The target was the small subunit of exodeoxyribonuclease 7 from Chloroflexota, part of an enzyme that degrades single-stranded DNA. The site comprised a loop near its amino terminus and the neighbouring helical surfaces.

Here is the target sequence: MAKTDKTPLALTYEQAFSELESIVEAMENQQQPLDETMKLFERGQILSQHCTSLLDNAELRIKELNTSKSSLDKED

The binder was an antibody Fv, which started as: VH: QVQLVQSGAEVKKPGASVKVSCKASGYTSDYSYDHWVRQAPGQGLEWMGRIVPGVGLTKYAPRLQDRVTMTRDTSTSTVYMELSSLRSEDTAVYYCARVDFDYDPSRFYWGQGTTVTVSS VL: DVVMTQSPLSLPVTLGQPASISCKSSQSLDYFLGNSYLNWFQQRPGQSPRRLIYEASRRDSGVPDRFSGSGSGTDFTLKISRVEAEDVGVYYCMQELHDPHTFGQGTRLEIK

Residues are numbered sequentially along each chain, not by an antibody scheme. Keep in mind that every structure and outcome here was computed, not measured. Each variant was made from, and compared with, the best design so far, which I'll call the template.

## Heavy-chain Val55Asp

Heavy-chain Val55Asp, in CDR-H2, greatly weakened predicted binding. The valine had rested against target Leu40 and Arg43, and the variant could not be placed reliably. An aspartate near arginine may sound attractive, but burying its charge beside leucine probably cost too much. The template stayed.

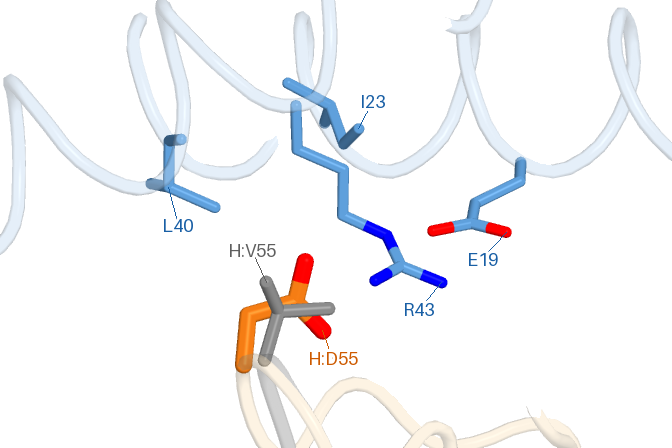
Heavy-chain Val55Asp overlaid on the template's pose, with the old side chain gray, the new one orange, and target Glu19, Ile23, Leu40 and Arg43 blue. The close-ups each come from a single predicted structure, whose polar contacts are dashed; the discussion ignores those that don't recur across predictions.

## Heavy-chain Asp102Phe + light-chain Tyr31His

With heavy-chain Asp102Phe + light-chain Tyr31His, the complex was predicted to be far less stable. The CDR-H3 aspartate had only grazed target Thr7 and Leu9, while the CDR-L1 tyrosine lay against Tyr13 and Glu14. No dependable structure emerged to show which mutation hurt, and neither was kept.

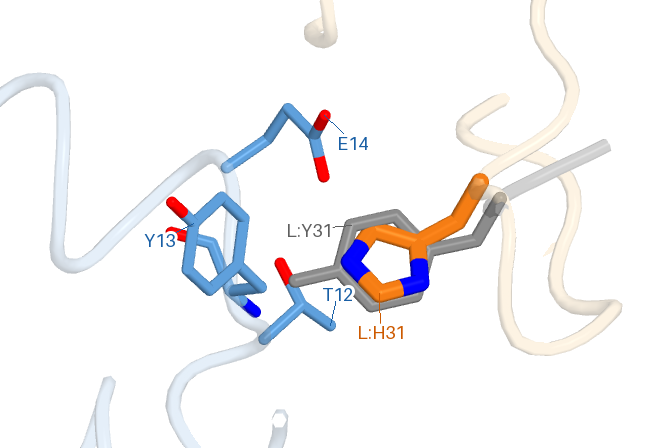
Light-chain Tyr31His beside target Thr12, Tyr13 and Glu14.

## Heavy-chain Tyr31Phe + light-chain Leu97Tyr

Heavy-chain Tyr31Phe + light-chain Leu97Tyr yielded a tighter predicted binder. The CDR-H1 ring retained target Pro8, Arg43 and Ile46 and added Leu47, so shedding the hydroxyl may have suited that largely hydrophobic patch. In CDR-L3, the tyrosine only brushed target Glu14, where leucine had packed. We can't divide the credit, and both entered the template.

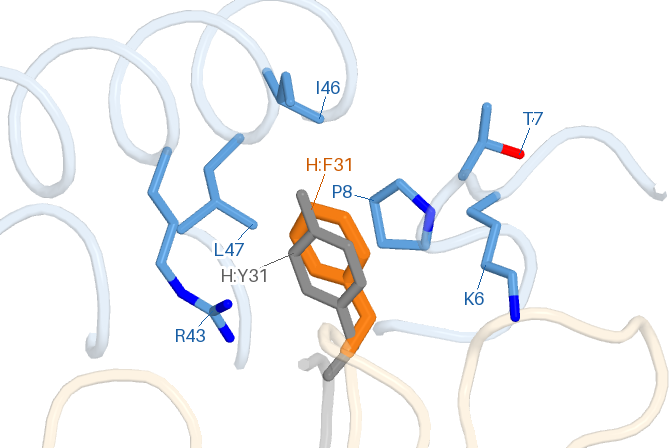
Heavy-chain Tyr31Phe among target Pro8, Arg43, Ile46 and Leu47.

## Heavy-chain Phe31Tyr + Val52Thr

Heavy-chain Phe31Tyr + Val52Thr: a worse binder, by prediction. With its hydroxyl restored, the ring lost target Leu47. Threonine only skimmed target Glu19 and Arg43, whereas valine had sat against Glu19. Added polarity may have loosened either spot, and the pair was dropped.

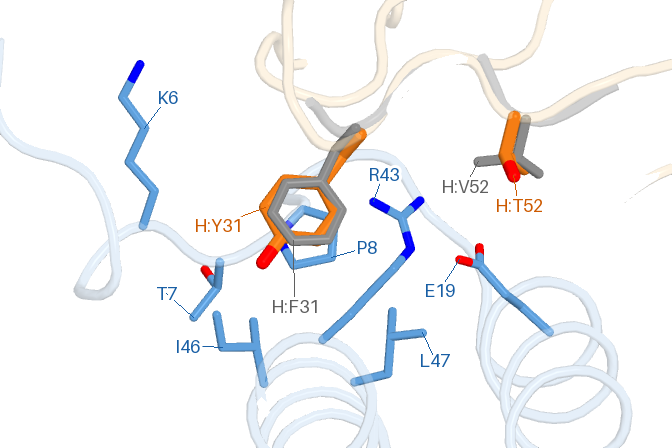
Heavy-chain Phe31Tyr + Val52Thr with target Pro8, Glu19, Arg43, Ile46 and Leu47.

## Heavy-chain Val52Trp + Leu57Asn

All told, the heavy-chain Val52Trp + Leu57Asn variant was computed to bind far more weakly. Valine had met target Glu19, and leucine had covered Ser22 and Ile23. Without a trustworthy model of the new complex, I can only suggest crowding by tryptophan or the loss of leucine's nonpolar surface. The template stood.

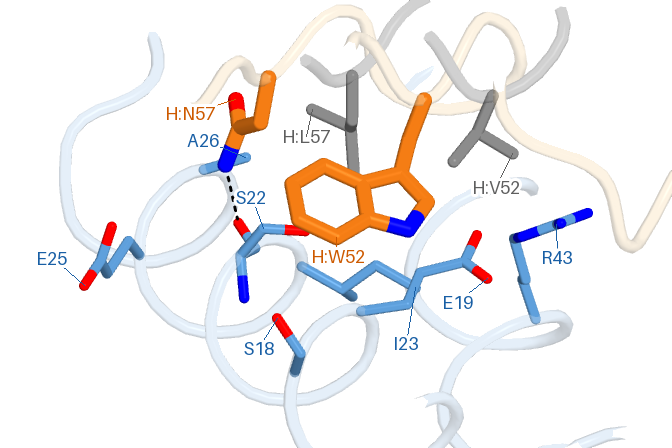
Heavy-chain Val52Trp + Leu57Asn near target Glu19, Ser22 and Ile23.

## Heavy-chain Phe101Ile

The heavy-chain Phe101Ile variant was expected to bind less tightly than the template. This CDR-H3 phenylalanine had formed backbone-to-backbone hydrogen bonds with target Leu9 and Ala10 while contacting Ala10, Leu11 and Gln15. Isoleucine kept just the Ala10 bond and the Leu11 contact. Its shape, branched close to the backbone, perhaps fitted poorly, and phenylalanine stayed.

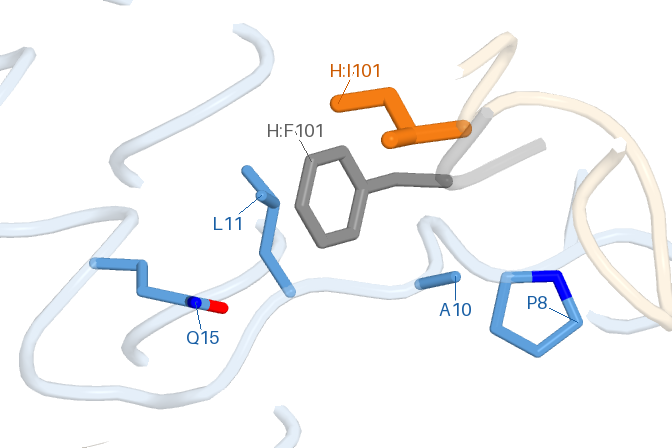
Heavy-chain Phe101Ile with target Pro8, Ala10, Leu11 and Gln15.

## Heavy-chain Val52Asn + light-chain Tyr97Lys

Heavy-chain Val52Asn + light-chain Tyr97Lys weakened modelled binding. Asparagine exchanged valine's packing against target Glu19 for a hydrogen bond, and lysine lost tyrosine's faint touch on Glu14. Heavy-chain Tyr33 also stopped packing against target Leu11 and Glu19. One new hydrogen bond apparently did not repay those losses, and neither mutation was retained.

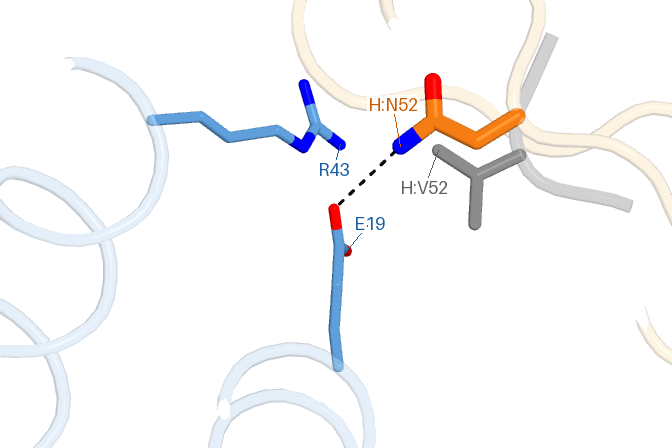
Heavy-chain Val52Asn beside target Glu19 and Arg43.

## Light-chain Tyr37Val

With light-chain Tyr37Val, the complex was predicted to be about as stable as before. The CDR-L1 tyrosine had leaned on target Thr12, which the shorter valine scarcely reached. That contact seemed to matter little in this template, which kept its tyrosine.

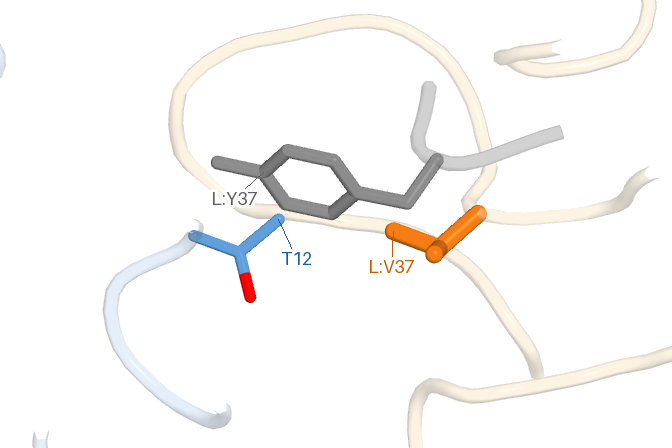
Light-chain Tyr37Val next to target Thr12.

## Light-chain Leu33Asn + Gly34Leu

Light-chain Leu33Asn + Gly34Leu yielded a binder computed to be roughly equivalent to the template. The first position lost a backbone hydrogen bond to target Arg61, while the second went from grazing that arginine to packing against it. Loss and gain may have cancelled, and the pair was left behind.

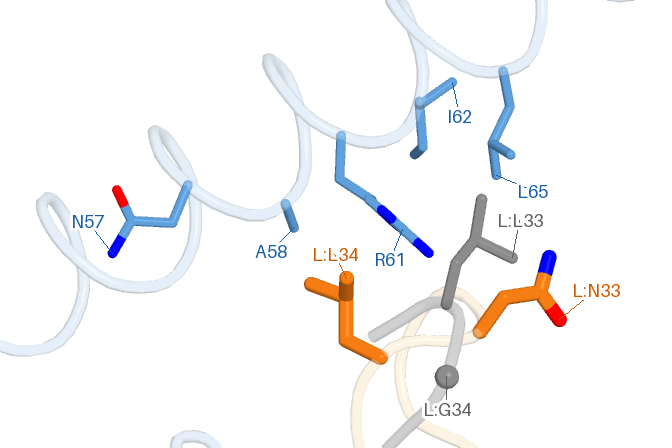
Light-chain Leu33Asn + Gly34Leu near target Ala58, Arg61 and Leu65.

## Heavy-chain Gly54Asp + Asp102Tyr

Heavy-chain Gly54Asp + Asp102Tyr: a better predicted binder. Where the CDR-H2 glycine had made no lasting contact, aspartate formed salt bridges with target Lys39 and Arg43, plus a backbone hydrogen bond to Lys39. In CDR-H3, tyrosine settled against target Lys6, replacing glancing contacts with Lys6, Thr7 and Leu9. Charge pairing and added packing could each have helped, and both mutations joined the template.

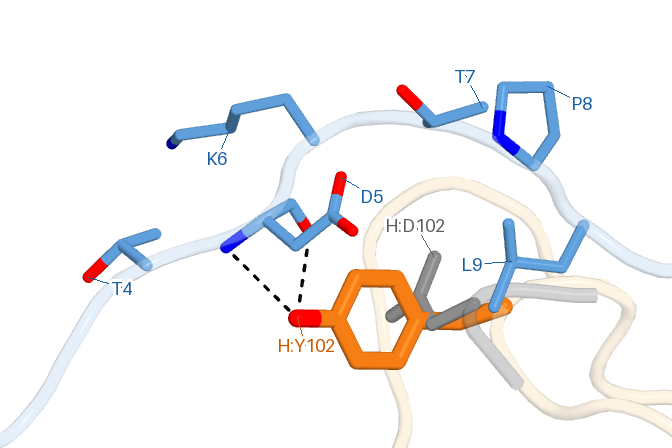
Heavy-chain Asp102Tyr alongside target Lys6, Thr7, Pro8 and Leu9.

## Heavy-chain Phe101Ala + light-chain Tyr31Trp

Overall, the heavy-chain Phe101Ala + light-chain Tyr31Trp variant was predicted to bind more weakly. Alanine held the backbone bond to target Ala10 but packed only against Leu11. Tryptophan met target Tyr13, Leu54 and Ala58, where tyrosine had met Thr12 and Glu14.

Neighbours changed too. Light-chain Tyr37 lost hydrogen bonds to target Thr12 and Glu14, light-chain Leu33 traded target Ala58 for Leu65, and heavy-chain Tyr102 gained target Pro8. The losses presumably dominated, and the template was unchanged.

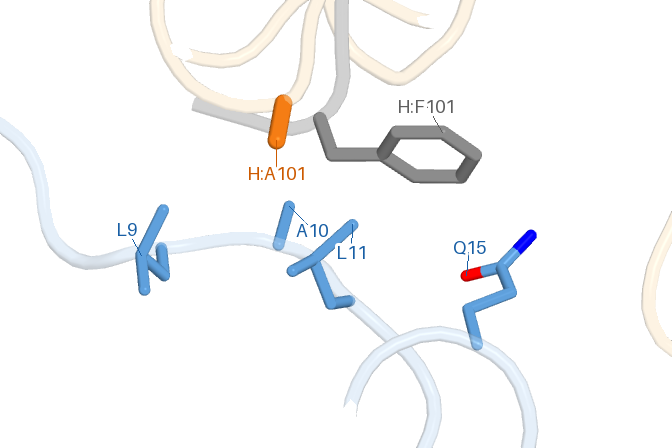
Heavy-chain Phe101Ala with target Leu9, Ala10, Leu11 and Gln15.

## Light-chain Tyr31Gly + Tyr37Phe

The light-chain Tyr31Gly + Tyr37Phe variant was expected to bind about as well as the template. Glycine gave up packing against target Thr12 and Glu14, but light-chain Phe32 gained a backbone hydrogen bond to Glu14, and light-chain Leu33 moved from target Ala58 to Tyr13. Lacking a hydroxyl, the new phenylalanine still touched target Thr12 and Glu14 but lost the hydrogen bonds to both, along with the Gln15 contact. These changes may have offset each other, and the pair was not adopted.

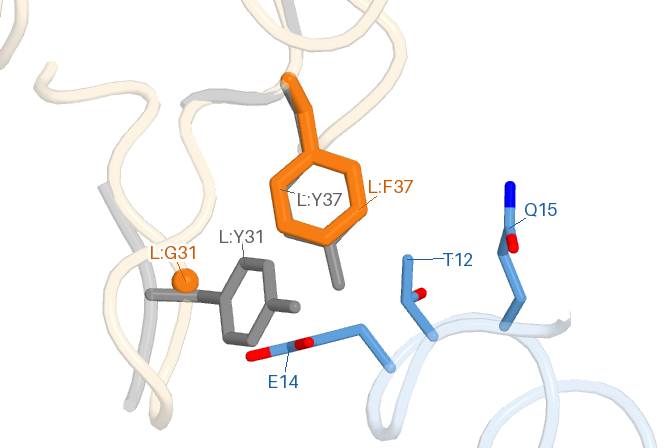
Light-chain Tyr31Gly + Tyr37Phe beside target Thr12, Glu14 and Gln15.

## Heavy-chain Asp30Trp

Heavy-chain Asp30Trp sharply weakened computed binding. The CDR-H1 aspartate had made a backbone hydrogen bond to target Arg43, and the variant found no convincing placement. That bond alone doesn't explain the drop, though added bulk or lost negative charge near a basic patch might. Aspartate stayed.

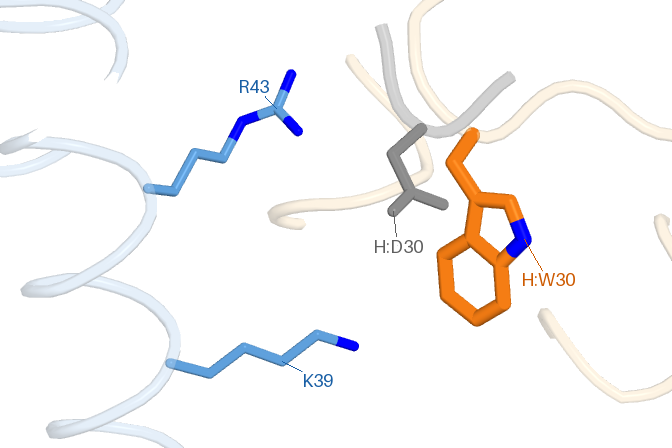
Heavy-chain Asp30Trp overlaid on the template's pose, with target Lys39 and Arg43.

## Light-chain Tyr31Gly

With light-chain Tyr31Gly alone, the complex was predicted to be more stable. Tyrosine's packing against target Thr12 and Glu14 dwindled to a faint touch on Glu14. In return, light-chain Phe32 gained its backbone bond to that glutamate, and light-chain Leu33 left target Ala58 for Tyr13 and Leu55. Glycine probably let the loop settle differently, and this became the template.

Notice that the earlier pair differed only by light-chain Tyr37Phe, which suggests that this tyrosine's hydroxyl mattered here.

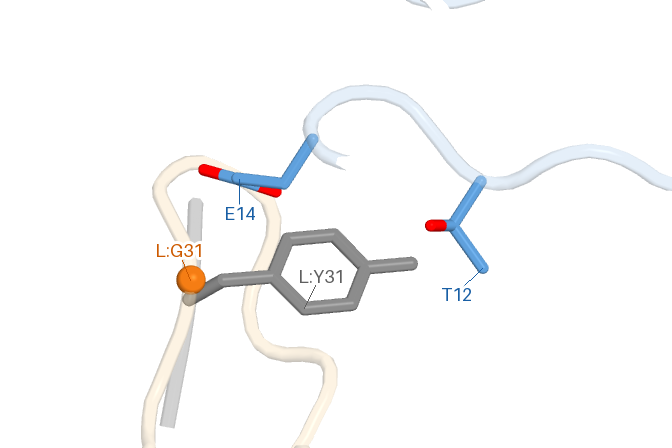
Light-chain Tyr31Gly with target Thr12 and Glu14.

## Heavy-chain Val55Glu + Phe101Gly

Heavy-chain Val55Glu + Phe101Gly yielded a far looser predicted binder. Valine had contacted target Lys39, Leu40 and Arg43, and phenylalanine had covered Ala10, Leu11 and Gln15. The new arrangement was too uncertain to read, but again an acid had replaced that valine, and glycine removed the ring entirely. Either could have hurt, and both were discarded.

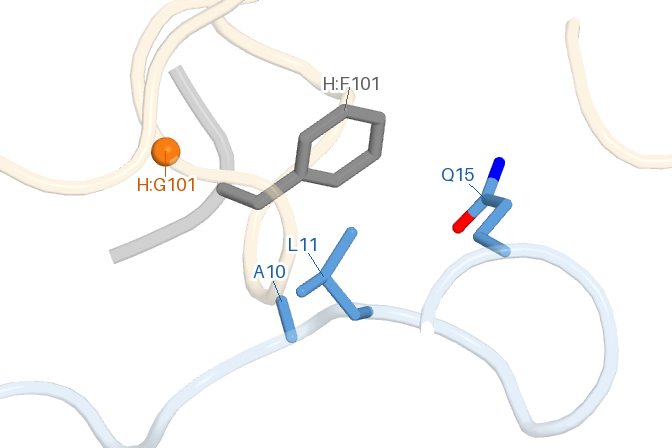
Heavy-chain Phe101Gly overlaid on the template's pose, with target Ala10, Leu11 and Gln15.

## Heavy-chain Arg50His + Phe101Leu

Heavy-chain Arg50His + Phe101Leu: essentially no change in predicted binding. Histidine lost arginine's hydrogen bond to target Ser22. Leucine kept the backbone bond to target Ala10 but packed only against Leu11. Packing also lapsed between heavy-chain Tyr33 and target Glu19, and between light-chain Tyr37 and target Gln15. The contacts don't explain this tolerance, since isoleucine had kept the same ones as leucine and fared worse. The template remained.

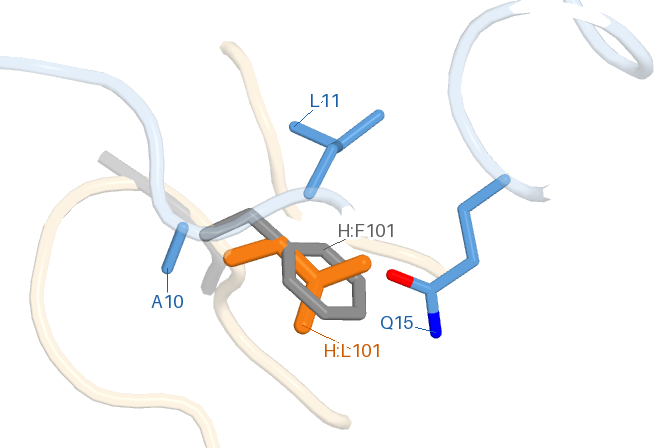
Heavy-chain Phe101Leu near target Ala10, Leu11 and Gln15.

## Light-chain Tyr37Trp + Glu96Pro

All told, the light-chain Tyr37Trp + Glu96Pro variant was modelled as binding more weakly. Tryptophan lost tyrosine's hydrogen bonds to target Thr12 and Glu14 and packed against Thr12 alone. Proline gave up glutamate's marginal contact with target Gln15. Light-chain Leu33 and Asn35 also lost target Leu55 and Thr12, respectively. The bigger ring or the rigid proline may have disturbed the fit, and neither went forward.

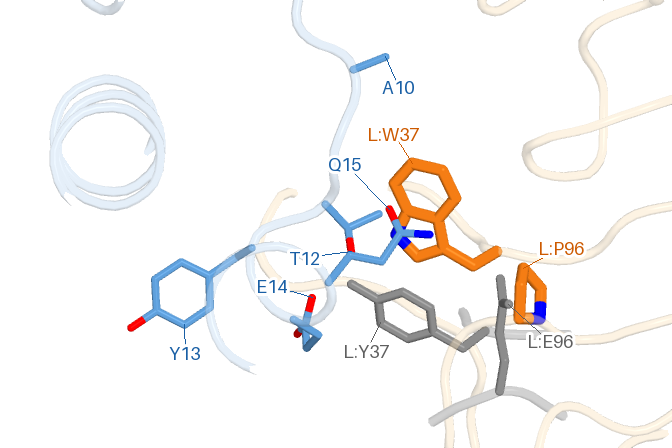
Light-chain Tyr37Trp + Glu96Pro with target Thr12, Glu14 and Gln15.

## Heavy-chain Leu57Trp + light-chain Glu55Ala

The heavy-chain Leu57Trp + light-chain Glu55Ala variant was expected to bind far less tightly than the template. Leucine had nestled against target Ser22, Ile23 and Leu40, while the CDR-L2 glutamate hardly reached Thr12. Crowding by tryptophan is plausible, but there was no reliable structure or single mutation to confirm it. The template held.

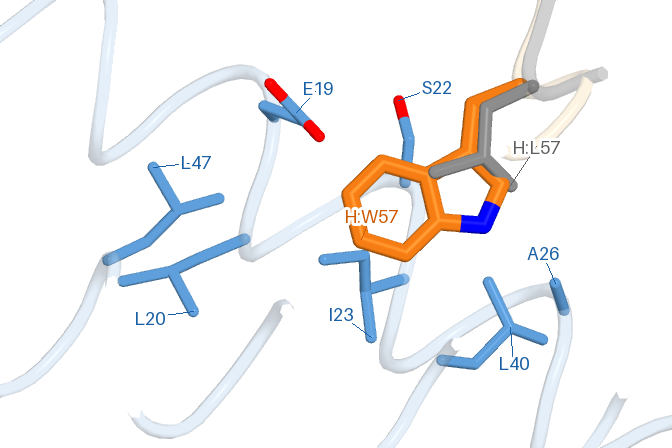
Heavy-chain Leu57Trp overlaid on the template's pose, with target Ser22, Ile23, Ala26 and Leu40.

## What the predictions favored

The best design carried heavy-chain Tyr31Phe + Gly54Asp + Asp102Tyr and light-chain Tyr31Gly + Leu97Tyr. It was predicted to bind far better than the start, with moderate confidence in the modelled interface.

Here is its sequence: VH: QVQLVQSGAEVKKPGASVKVSCKASGYTSDFSYDHWVRQAPGQGLEWMGRIVPDVGLTKYAPRLQDRVTMTRDTSTSTVYMELSSLRSEDTAVYYCARVDFYYDPSRFYWGQGTTVTVSS VL: DVVMTQSPLSLPVTLGQPASISCKSSQSLDGFLGNSYLNWFQQRPGQSPRRLIYEASRRDSGVPDRFSGSGSGTDFTLKISRVEAEDVGVYYCMQEYHDPHTFGQGTRLEIK

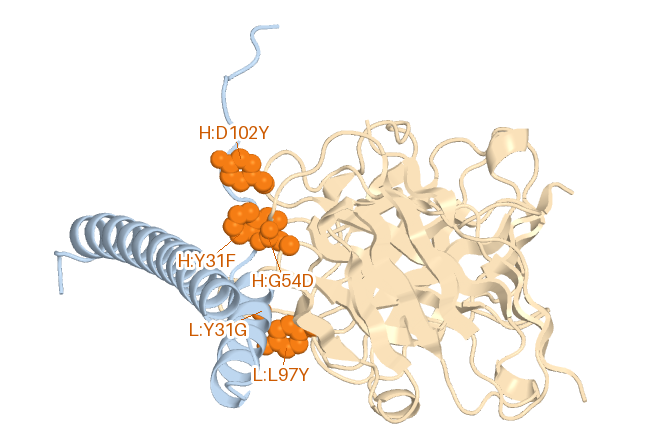
The whole final complex, with the target pale blue, the binder pale orange and side chains that differ from the start as orange spheres.

So what did this target want? On the heavy chain, the predictions favored nonpolar side chains against the helices: Phe31 at target Ile46 and Leu47, Val52 at target Glu19, Val55 at target Leu40, and Leu57 at target Ile23. They favored aspartates at heavy-chain 30 and 54, near the target's basic Lys39 and Arg43. Along the target's loop, heavy-chain Phe101 supplied backbone pairing and a large hydrophobic side chain, with leucine tolerated in one pair. Several of these preferences, like those for heavy-chain Tyr102 and light-chain Tyr97, rested on paired mutations only.

On the light chain, they favored glycine at 31, hydrophobic Phe32 and Leu33 against target Tyr13 and Leu55, and, in that setting, a hydrogen-bonding tyrosine at 37.

Finally, the predictions argued against an acid at heavy-chain 55, tryptophan at heavy-chain 30 and isoleucine at heavy-chain 101. Less certainly, because the evidence came from pairs, they discouraged polar or bulky replacements at heavy-chain 52 and 57, very small residues at heavy-chain 101, and tryptophan at light-chain 37.